The target is a phage tail assembly protein from Burkholderiaceae, possibly just one domain of it.

Target sequence: MTHSNPDTTPSTDPTATNRQADPFQPFCTLELCLPIEVNGEPVQSLTVRRPTVRDNILAVKAGKAQNMVPAEEDLQLFAGLTGLTPPQLMQLDMADFLALQEIYANFLKRPPKS

Starting nanobody, numbered sequentially along the chain: QVQLVESGGGLVQAGGSLRLSCAASGFTLRNSITHWYRQAPGKEREWVAAIDTRRGSTHYADSVKGRFTISRDNAKNTVYLQMNSLKPEDTAVYYCNVQLMSSDEPGGIYWGQGTQVTVSA

Structure prediction before any mutation:
């Protein structure tokens, strides 16, 4: 349920593959098992943009600058792909964090020819 | 101060067309994923289409593919939904939703108030 909508419940997103991305899709929506708080509002789903080389480079640079462990570097990358901050993403349930990693990994696969 | 406003809804006969607009104020849409959702009376909200406003990539629900086109005009800070070959089943309140991808406005997730579309048989 989004607090900004007048009396509406969250609906099924036909592009959402609960914890998986279609590798050809330009973005994927992740339905969270547990909502997180973003700017004082509960968030039940996140849209994840397909990564570019630039996204990866920015995350690696941030990681080297602060001697980050792999999970922290992943949070930097996912921040760029969702528009959230690493602290906001640290609220994710681990199952949702692993689902986000899976979405990222699926985006890296070259799509099969249709 | 931050606001999304949908417009362009109305009453139209089946087979007709409408263009919806989602205009942002107080923030810029140029680096976002912007969605259209719709909700008919007594039904759950349904995703319709989305656009990556920076890259121009789009995706559509199967029920609207070939009939609806989502687009953006970054200079006008607006996303559009062109709806052609409308059917009575398309009757709903249409909402836009924005997820900002800019580090300057982290966690920017906004909803509009909705615009009514009614398609008569």
């Amino acid at each position: 349920m989004t607090h900004s909508n007048p009396d509406t419940t969250p609906s099924t997103d036909p592009t959402a593959t609960n914890r998986q991305a279609d590798p050809f899709q330009p973005f994927c929506t992740l339905e969270l098992c547990l909502p997180i708080e973003v700017n004082g509002e509960p968030v039940q789903s996140l849209t994840v943009r397909r990564p570019t080389v630039r996204d990866n480079i920015l995350a690696v640079k941030a990681g080297k600058a602060q001697n980050m462990v792999p999970a922290e570097e992943d949070l930097q990358l996912f921040a760029g792909l969702t528009g959230l901050t690493p602290p906001q993403l640290m609220q994710l349930d681990m199952a949702d964090f692993l689902a986000l990693q899976e979405i990222y990994a699926n985006f890296l696969k070259r799509p099969p020819k249709s | 101060q931050v606001q999304l406003v949908e417009s362009g809804g109305g009453l139209v006969q089946a087979g007709g067309s409408l263009r919806l607009s989602c205009a942002a104020s107080g923030f810029t849409l140029r680096n976002s994923i912007t969605h259209w959702y719709r909700q008919a009376p007594g039904k759950e909200r349904e995703w319709v289409a989305a656009i990556d406003t920076r890259r121009g990539s789009t995706h559509y629900a199967d029920s609207v593919k070939g009939r609806f086109t989502i687009s953006r005009d970054n200079a006008k800070n607006t996303v559009y939904l062109q709806m052609n070959s409308l059917k009575p089943e398309d009757t709903a309140v249409y909402y836009c939703n924005v997820q900002l991808m800019s580090s300057d406005e982290p966690g920017g997730i906004y909803w509009g108030q909705g615009t009514q579309v009614t398609v008569s048989a």

All structures and binding effects here were predicted by computation rather than measured.

For this binder, N31E + R55D + G107D was predicted to hinder binding severely. The nanobody's Asn31 and Arg55 had both contacted the target's Arg49, while its Gly107, in CDR3, hydrogen-bonded to the target's Asn39 and Gly83. Acids near an arginine looked reasonable, but the variant found no reliable pose, and no single swap could be blamed.

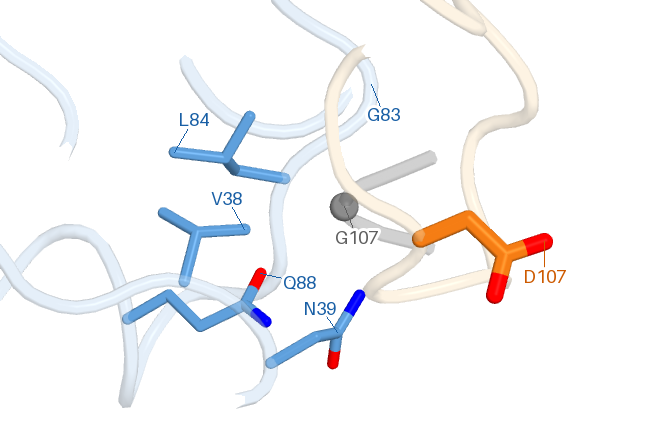
G107D laid onto the earlier pose, with the old residue gray, the new one orange and the target's Asn39, Gly83 and neighbors blue. These views use one predicted model apiece and draw its polar contacts as dashes; the description keeps to bonds found in a majority of the models.

Consider T58V + G108S + I109V, which worsened predicted binding sharply. The binder's Thr58 and Gly108 had only grazed the target, whereas its Ile109 lay against the target's Val43. Shortening that side chain may have loosened a hydrophobic contact, though the model was too uncertain to tell.

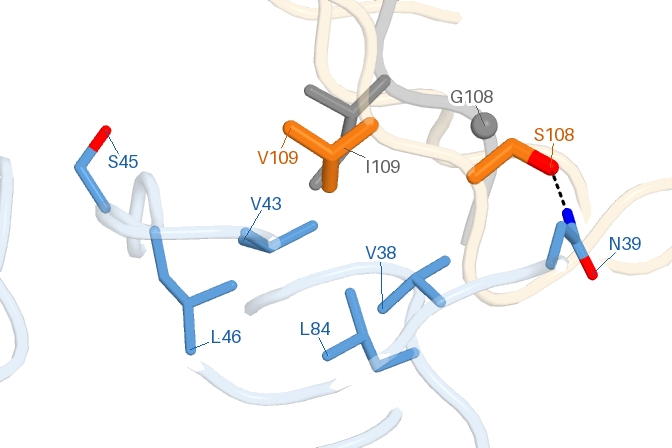
I109V and G108S near the target's Val38, Asn39 and Val43.

In silico, N31Y lowered affinity for the target greatly. This lone CDR1 swap replaced the small amide that hydrogen-bonded to the target's Arg49, and no dependable pose remained. I suspect the aromatic ring was too bulky for the site.

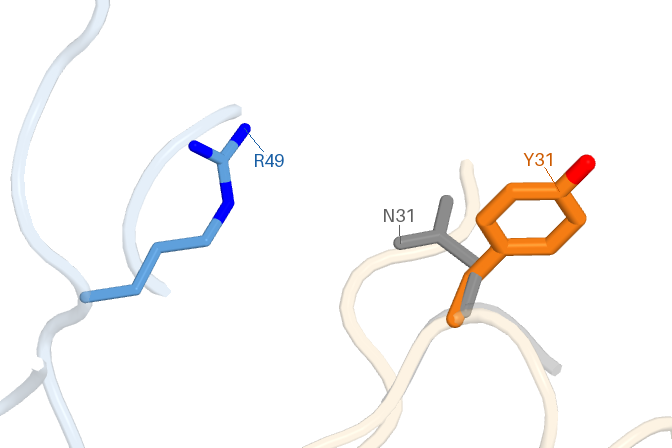
N31Y beside the target's Arg49.

Carrying I33L + R55H + G107A, the modelled complex appeared far less stable than the running best, still the starting design. The binder's Ile33 had rested on the target's Phe27 and Thr47, and its Arg55 had hydrogen-bonded to the backbone of the target's Arg50. Changing these along with the CDR3 glycine left the docking unresolved.

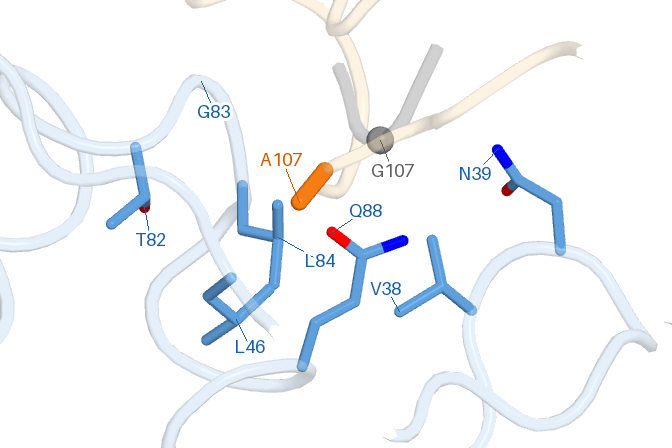
G107A laid onto the earlier pose, near the target's Asn39, Gly83 and Leu84.

In the R54S + S57E + M101Q variant, the predicted interaction was greatly weakened. Removing the binder's Arg54 should have eased repulsion from the target's Arg49. However, the step also put a charge where Ser57 met the target's Pro26, and an amide where Met101 lay against the target's Arg49 and Thr82. No convincing pose emerged.

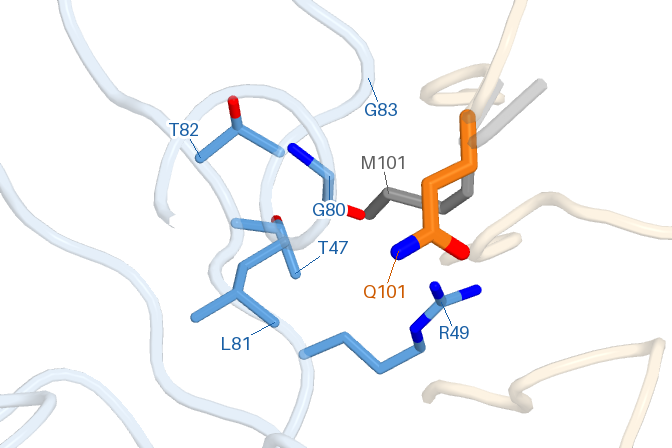
M101Q laid onto the earlier pose, among the target's Arg49, Leu81 and Thr82.

Let's talk about R54A + M101Q + I109N. It hurt predicted binding badly, again leaving the binder's placement uncertain. Both Met101 and Ile109 in CDR3 became polar, and losing their nonpolar contacts plausibly outweighed any relief of charge repulsion.

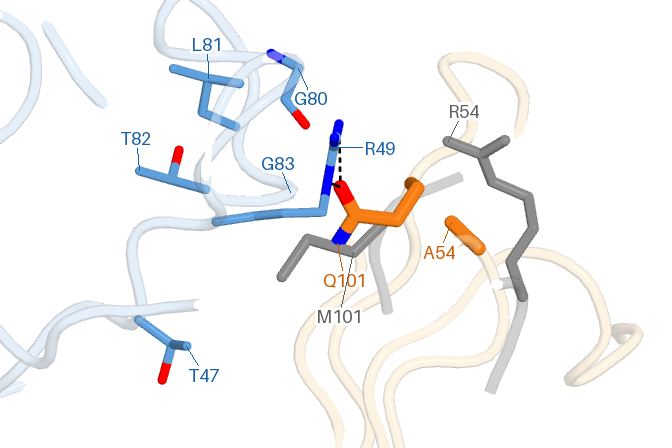
M101Q and R54A with the target's Arg49, Leu81 and Thr82.

For this binder, D52P + P106L + G107P was expected to hinder binding heavily. Asp52 in CDR2 had only brushed the target, but Pro106 and Gly107 both held the target's Asn39 through their backbones. Proline has no backbone NH to donate, and moving it along the loop could have reshaped CDR3, although no trustworthy pose was available to confirm this.

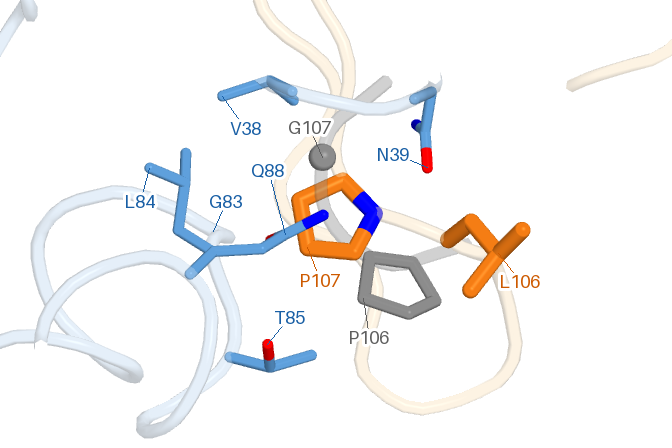
G107P and P106L laid onto the earlier pose, near the target's Asn39, Gly83 and Thr85.

Consider I51W + D52E + P106R, which made computed binding much worse. It enlarged two CDR2 residues at the fringe of the target's Phe27 and replaced the rigid proline that sat against the target's Thr85. Crowding or a floppier loop might explain why the binder never settled.

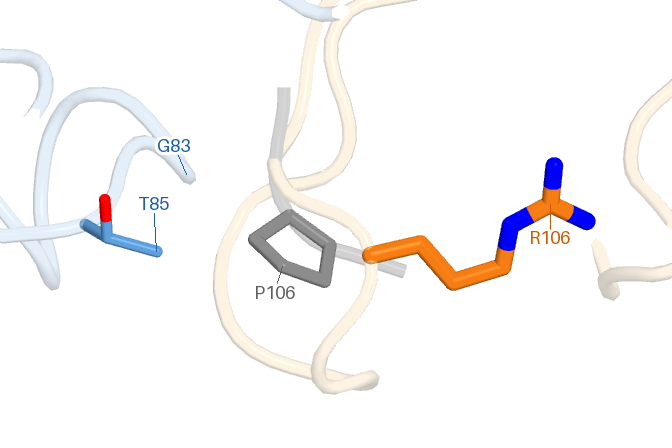
P106R near the target's Gly83 and Thr85.

In silico, Q99E + L100S + I109T cut affinity steeply, with no credible pose. The binder's Gln99 had hydrogen-bonded to the backbone of the target's Thr47 and Thr82, and glutamate cannot donate such bonds as an amide can. The neighboring Leu100, a marginal contact, and Ile109 lost hydrophobic bulk at the same time, so the cause stayed open.

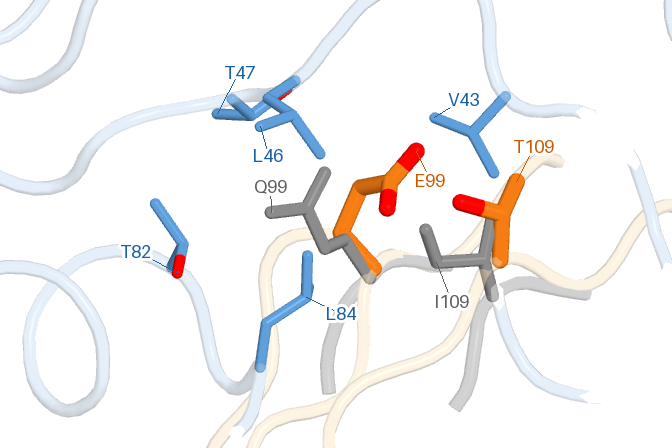
Q99E and I109T laid onto the earlier pose, with the target's Val43, Thr47 and Thr82.

Carrying I33R, the predicted complex looked much less stable than the running best and could not be placed with assurance. A compact hydrophobic side chain on the target's Phe27 and Thr47 had become a long cation, probably a poor match for that surface and the nearby Arg49.

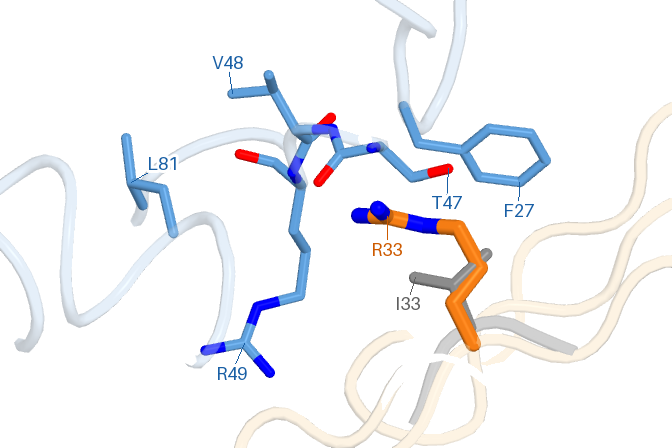
I33R laid onto the earlier pose, facing the target's Phe27, Thr47 and Arg49.

In the L100A + M101Q + E105Y variant, the modelled interaction was severely weakened and the pose indeterminate. The binder's Leu100 had been peripheral, and its Glu105 had made no lasting contact. That left M101Q, common to three poor steps, as the natural suspect, though it was never tested alone.

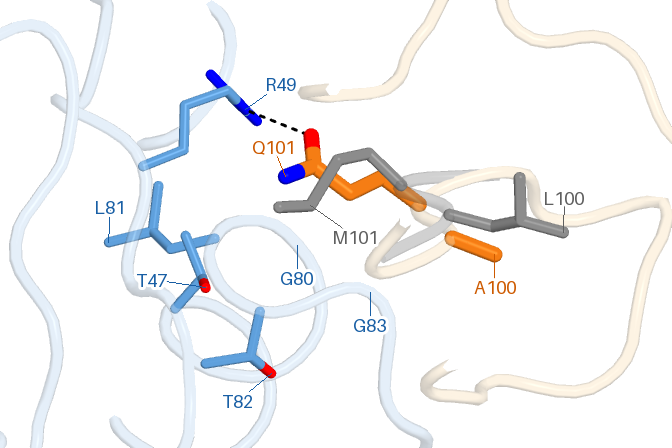
M101Q and L100A near the target's Leu81, Thr82 and Gly83.

Let's talk about N31D. It helped predicted binding and became the running best. The hydrogen bond to the target's Arg49 turned into a salt bridge, while the binder's Asp52 settled against the target's Phe27 and its Met101 reached the target's Leu81. Aspartate apparently supplied the complementary charge without adding size. The earlier glutamate may have been too long, or been undone by its accompanying swaps.

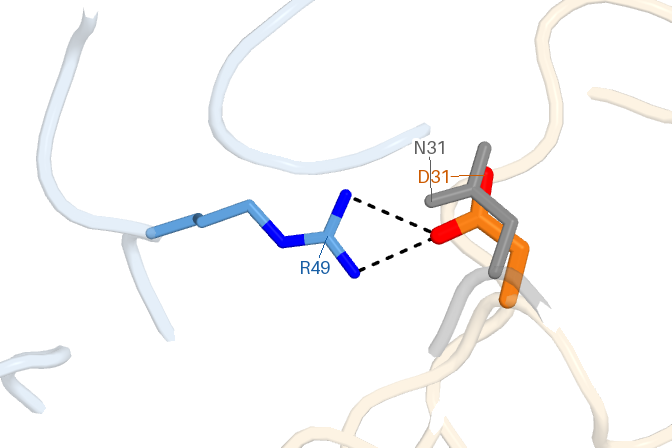
N31D beside the target's Arg49.

For this binder, R54A + S57L + H59N was predicted to help binding greatly, and all three swaps were carried forward. In CDR2, Ala54 removed a positive charge near the target's Arg49, Leu57 covered the target's Phe24 as well as Pro26, and Asn59 touched Pro26 while keeping the histidine's contact with Phe27. The pose shifted, and the binder's Ile109 left the target's Val38. Less repulsion and more hydrophobic burial probably both contributed, and the earlier loss with R54A now looked attributable to its companions.

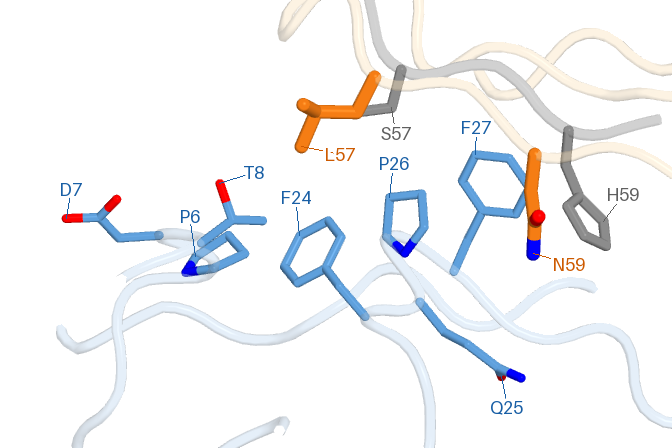
H59N and S57L with the target's Phe24, Pro26 and Phe27.

Consider G107H, which worsened predicted binding. The histidine kept the backbone hydrogen bond to the target's Asn39, but bonded to Gly83 through its side chain instead of its backbone. It also met the target's Thr85, which the binder's Pro106 lost as the pose moved. Glycine seemed to allow a closer backbone fit, consistent with the earlier losses involving this position.

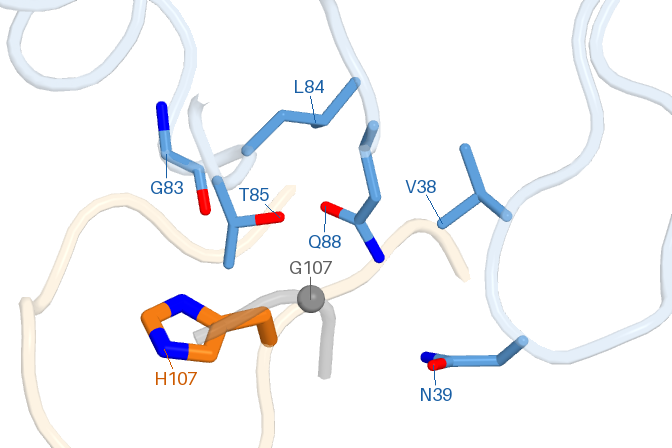
G107H among the target's Asn39, Gly83 and Thr85.

In silico, L57V lowered affinity for the target. Valine still touched the target's Pro26 but fell short of Phe24. This isolated swap suggested that leucine's reach was part of the CDR2 gain.

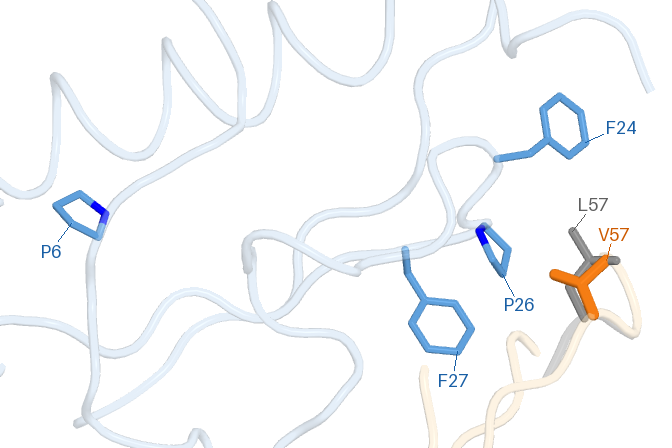
L57V near the target's Phe24 and Pro26.

Carrying L100T + M101H + G107W, the computed complex appeared far less stable than the running best, with no well-defined pose. Beside the change at the marginal Leu100, a polar ring replaced the flexible methionine lying on the target's Arg49, Leu81 and Thr82, and the largest side chain replaced glycine. Either could have disturbed CDR3.

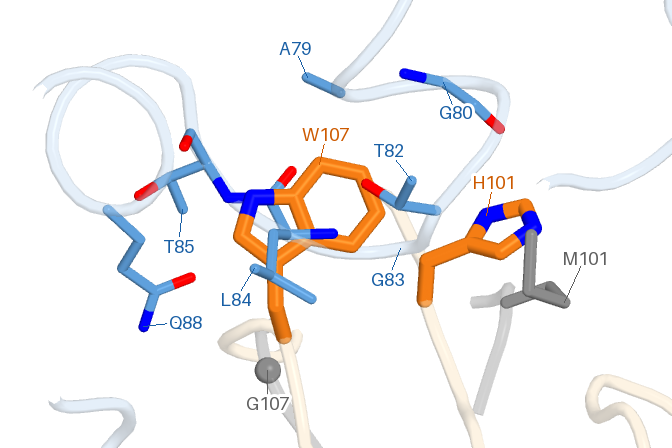
G107W and M101H laid onto the earlier pose, near the target's Thr82, Gly83 and Thr85.

In the R30S + S103K + E105Y variant, the predicted interaction was strengthened, making it the new running best. Binder positions 30 and 103 had no persistent target contact before or after, and Tyr105 merely skimmed the target's Gly83. The contacts did not explain this gain.

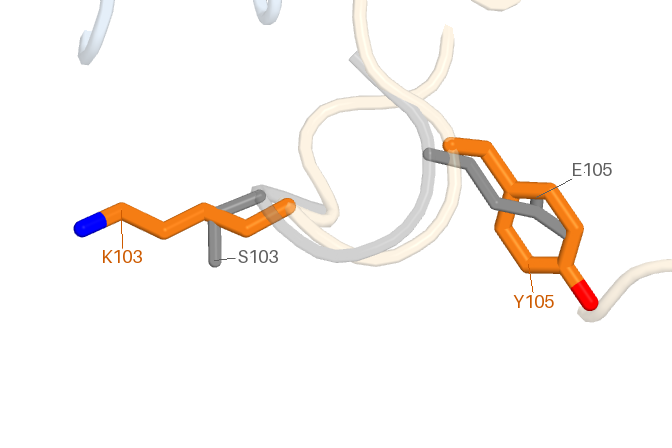
E105Y and S103K, with no target residue close enough to be drawn.

Let's talk about R55H + L57V + N59W. It hurt modelled binding considerably. Trp59 spread over the target's Asp22, Gln25, Pro26 and Phe27, but His55 gave up the arginine's contacts with the target's Arg49 and Arg50, and Val57 again missed Phe24. The pose shifted, costing the binder's Asp52 its Phe27 contact and a salt bridge it had by then formed with Arg49. The tryptophan's wider footprint apparently could not make up for those losses.

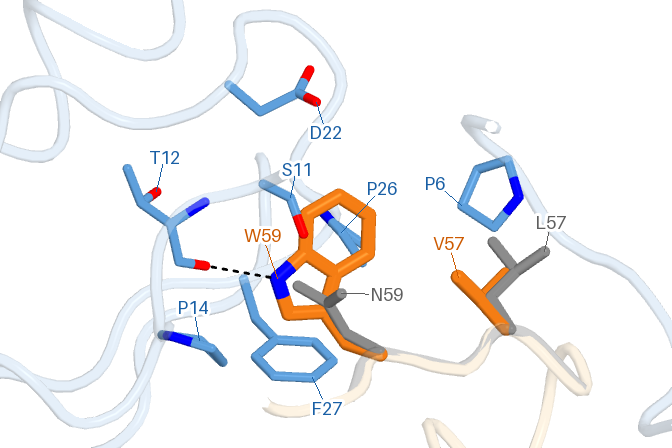
N59W and L57V near the target's Asp22, Pro26 and Phe27, with the old binder laid onto the new pose.

The best design overall carried R30S + N31D + R54A + S57L + H59N + S103K + E105Y. It was predicted to bind far better than the starting nanobody, with a confidently modelled interface.

Final sequence: QVQLVESGGGLVQAGGSLRLSCAASGFTLSDSITHWYRQAPGKEREWVAAIDTARGLTNYADSVKGRFTISRDNAKNTVYLQMNSLKPEDTAVYYCNVQLMSKDYPGGIYWGQGTQVTVSA

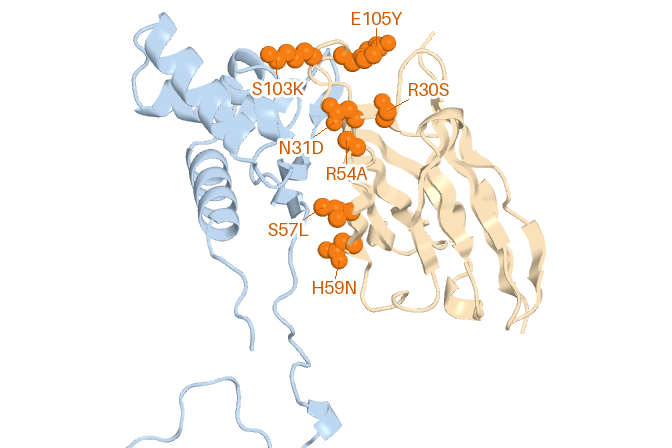
The whole final complex, with the target pale blue, the binder pale orange and the side chains that differ from the start as orange spheres.

Around the target's Arg49, the predictions favored short acids at binder positions 31 and 52, and a small neutral residue at 54 as part of a combined change. Arg55 seemed worth keeping despite its charge, since it lay along Arg49 and hydrogen-bonded to the Arg50 backbone. On the target's Phe24, Pro26 and Phe27, they favored nonpolar contact from Ile33, Ala50 and especially Leu57, with a modest Asn59 alongside.

The rest of the predicted interface relied on residues present from the start. The binder's His35 and Gln99 hydrogen-bonded to the target's Thr47, Met101 covered Leu81 and Thr82, Ile109 met Val43, and the Pro106–Gly107 backbone held Asn39 and Gly83. The predictions disfavored an aromatic ring at binder position 31, arginine at 33, a shorter side chain at 57 and added bulk at 107. Polar replacements at 101 and 109 also fared poorly, though only ever in combination with other swaps.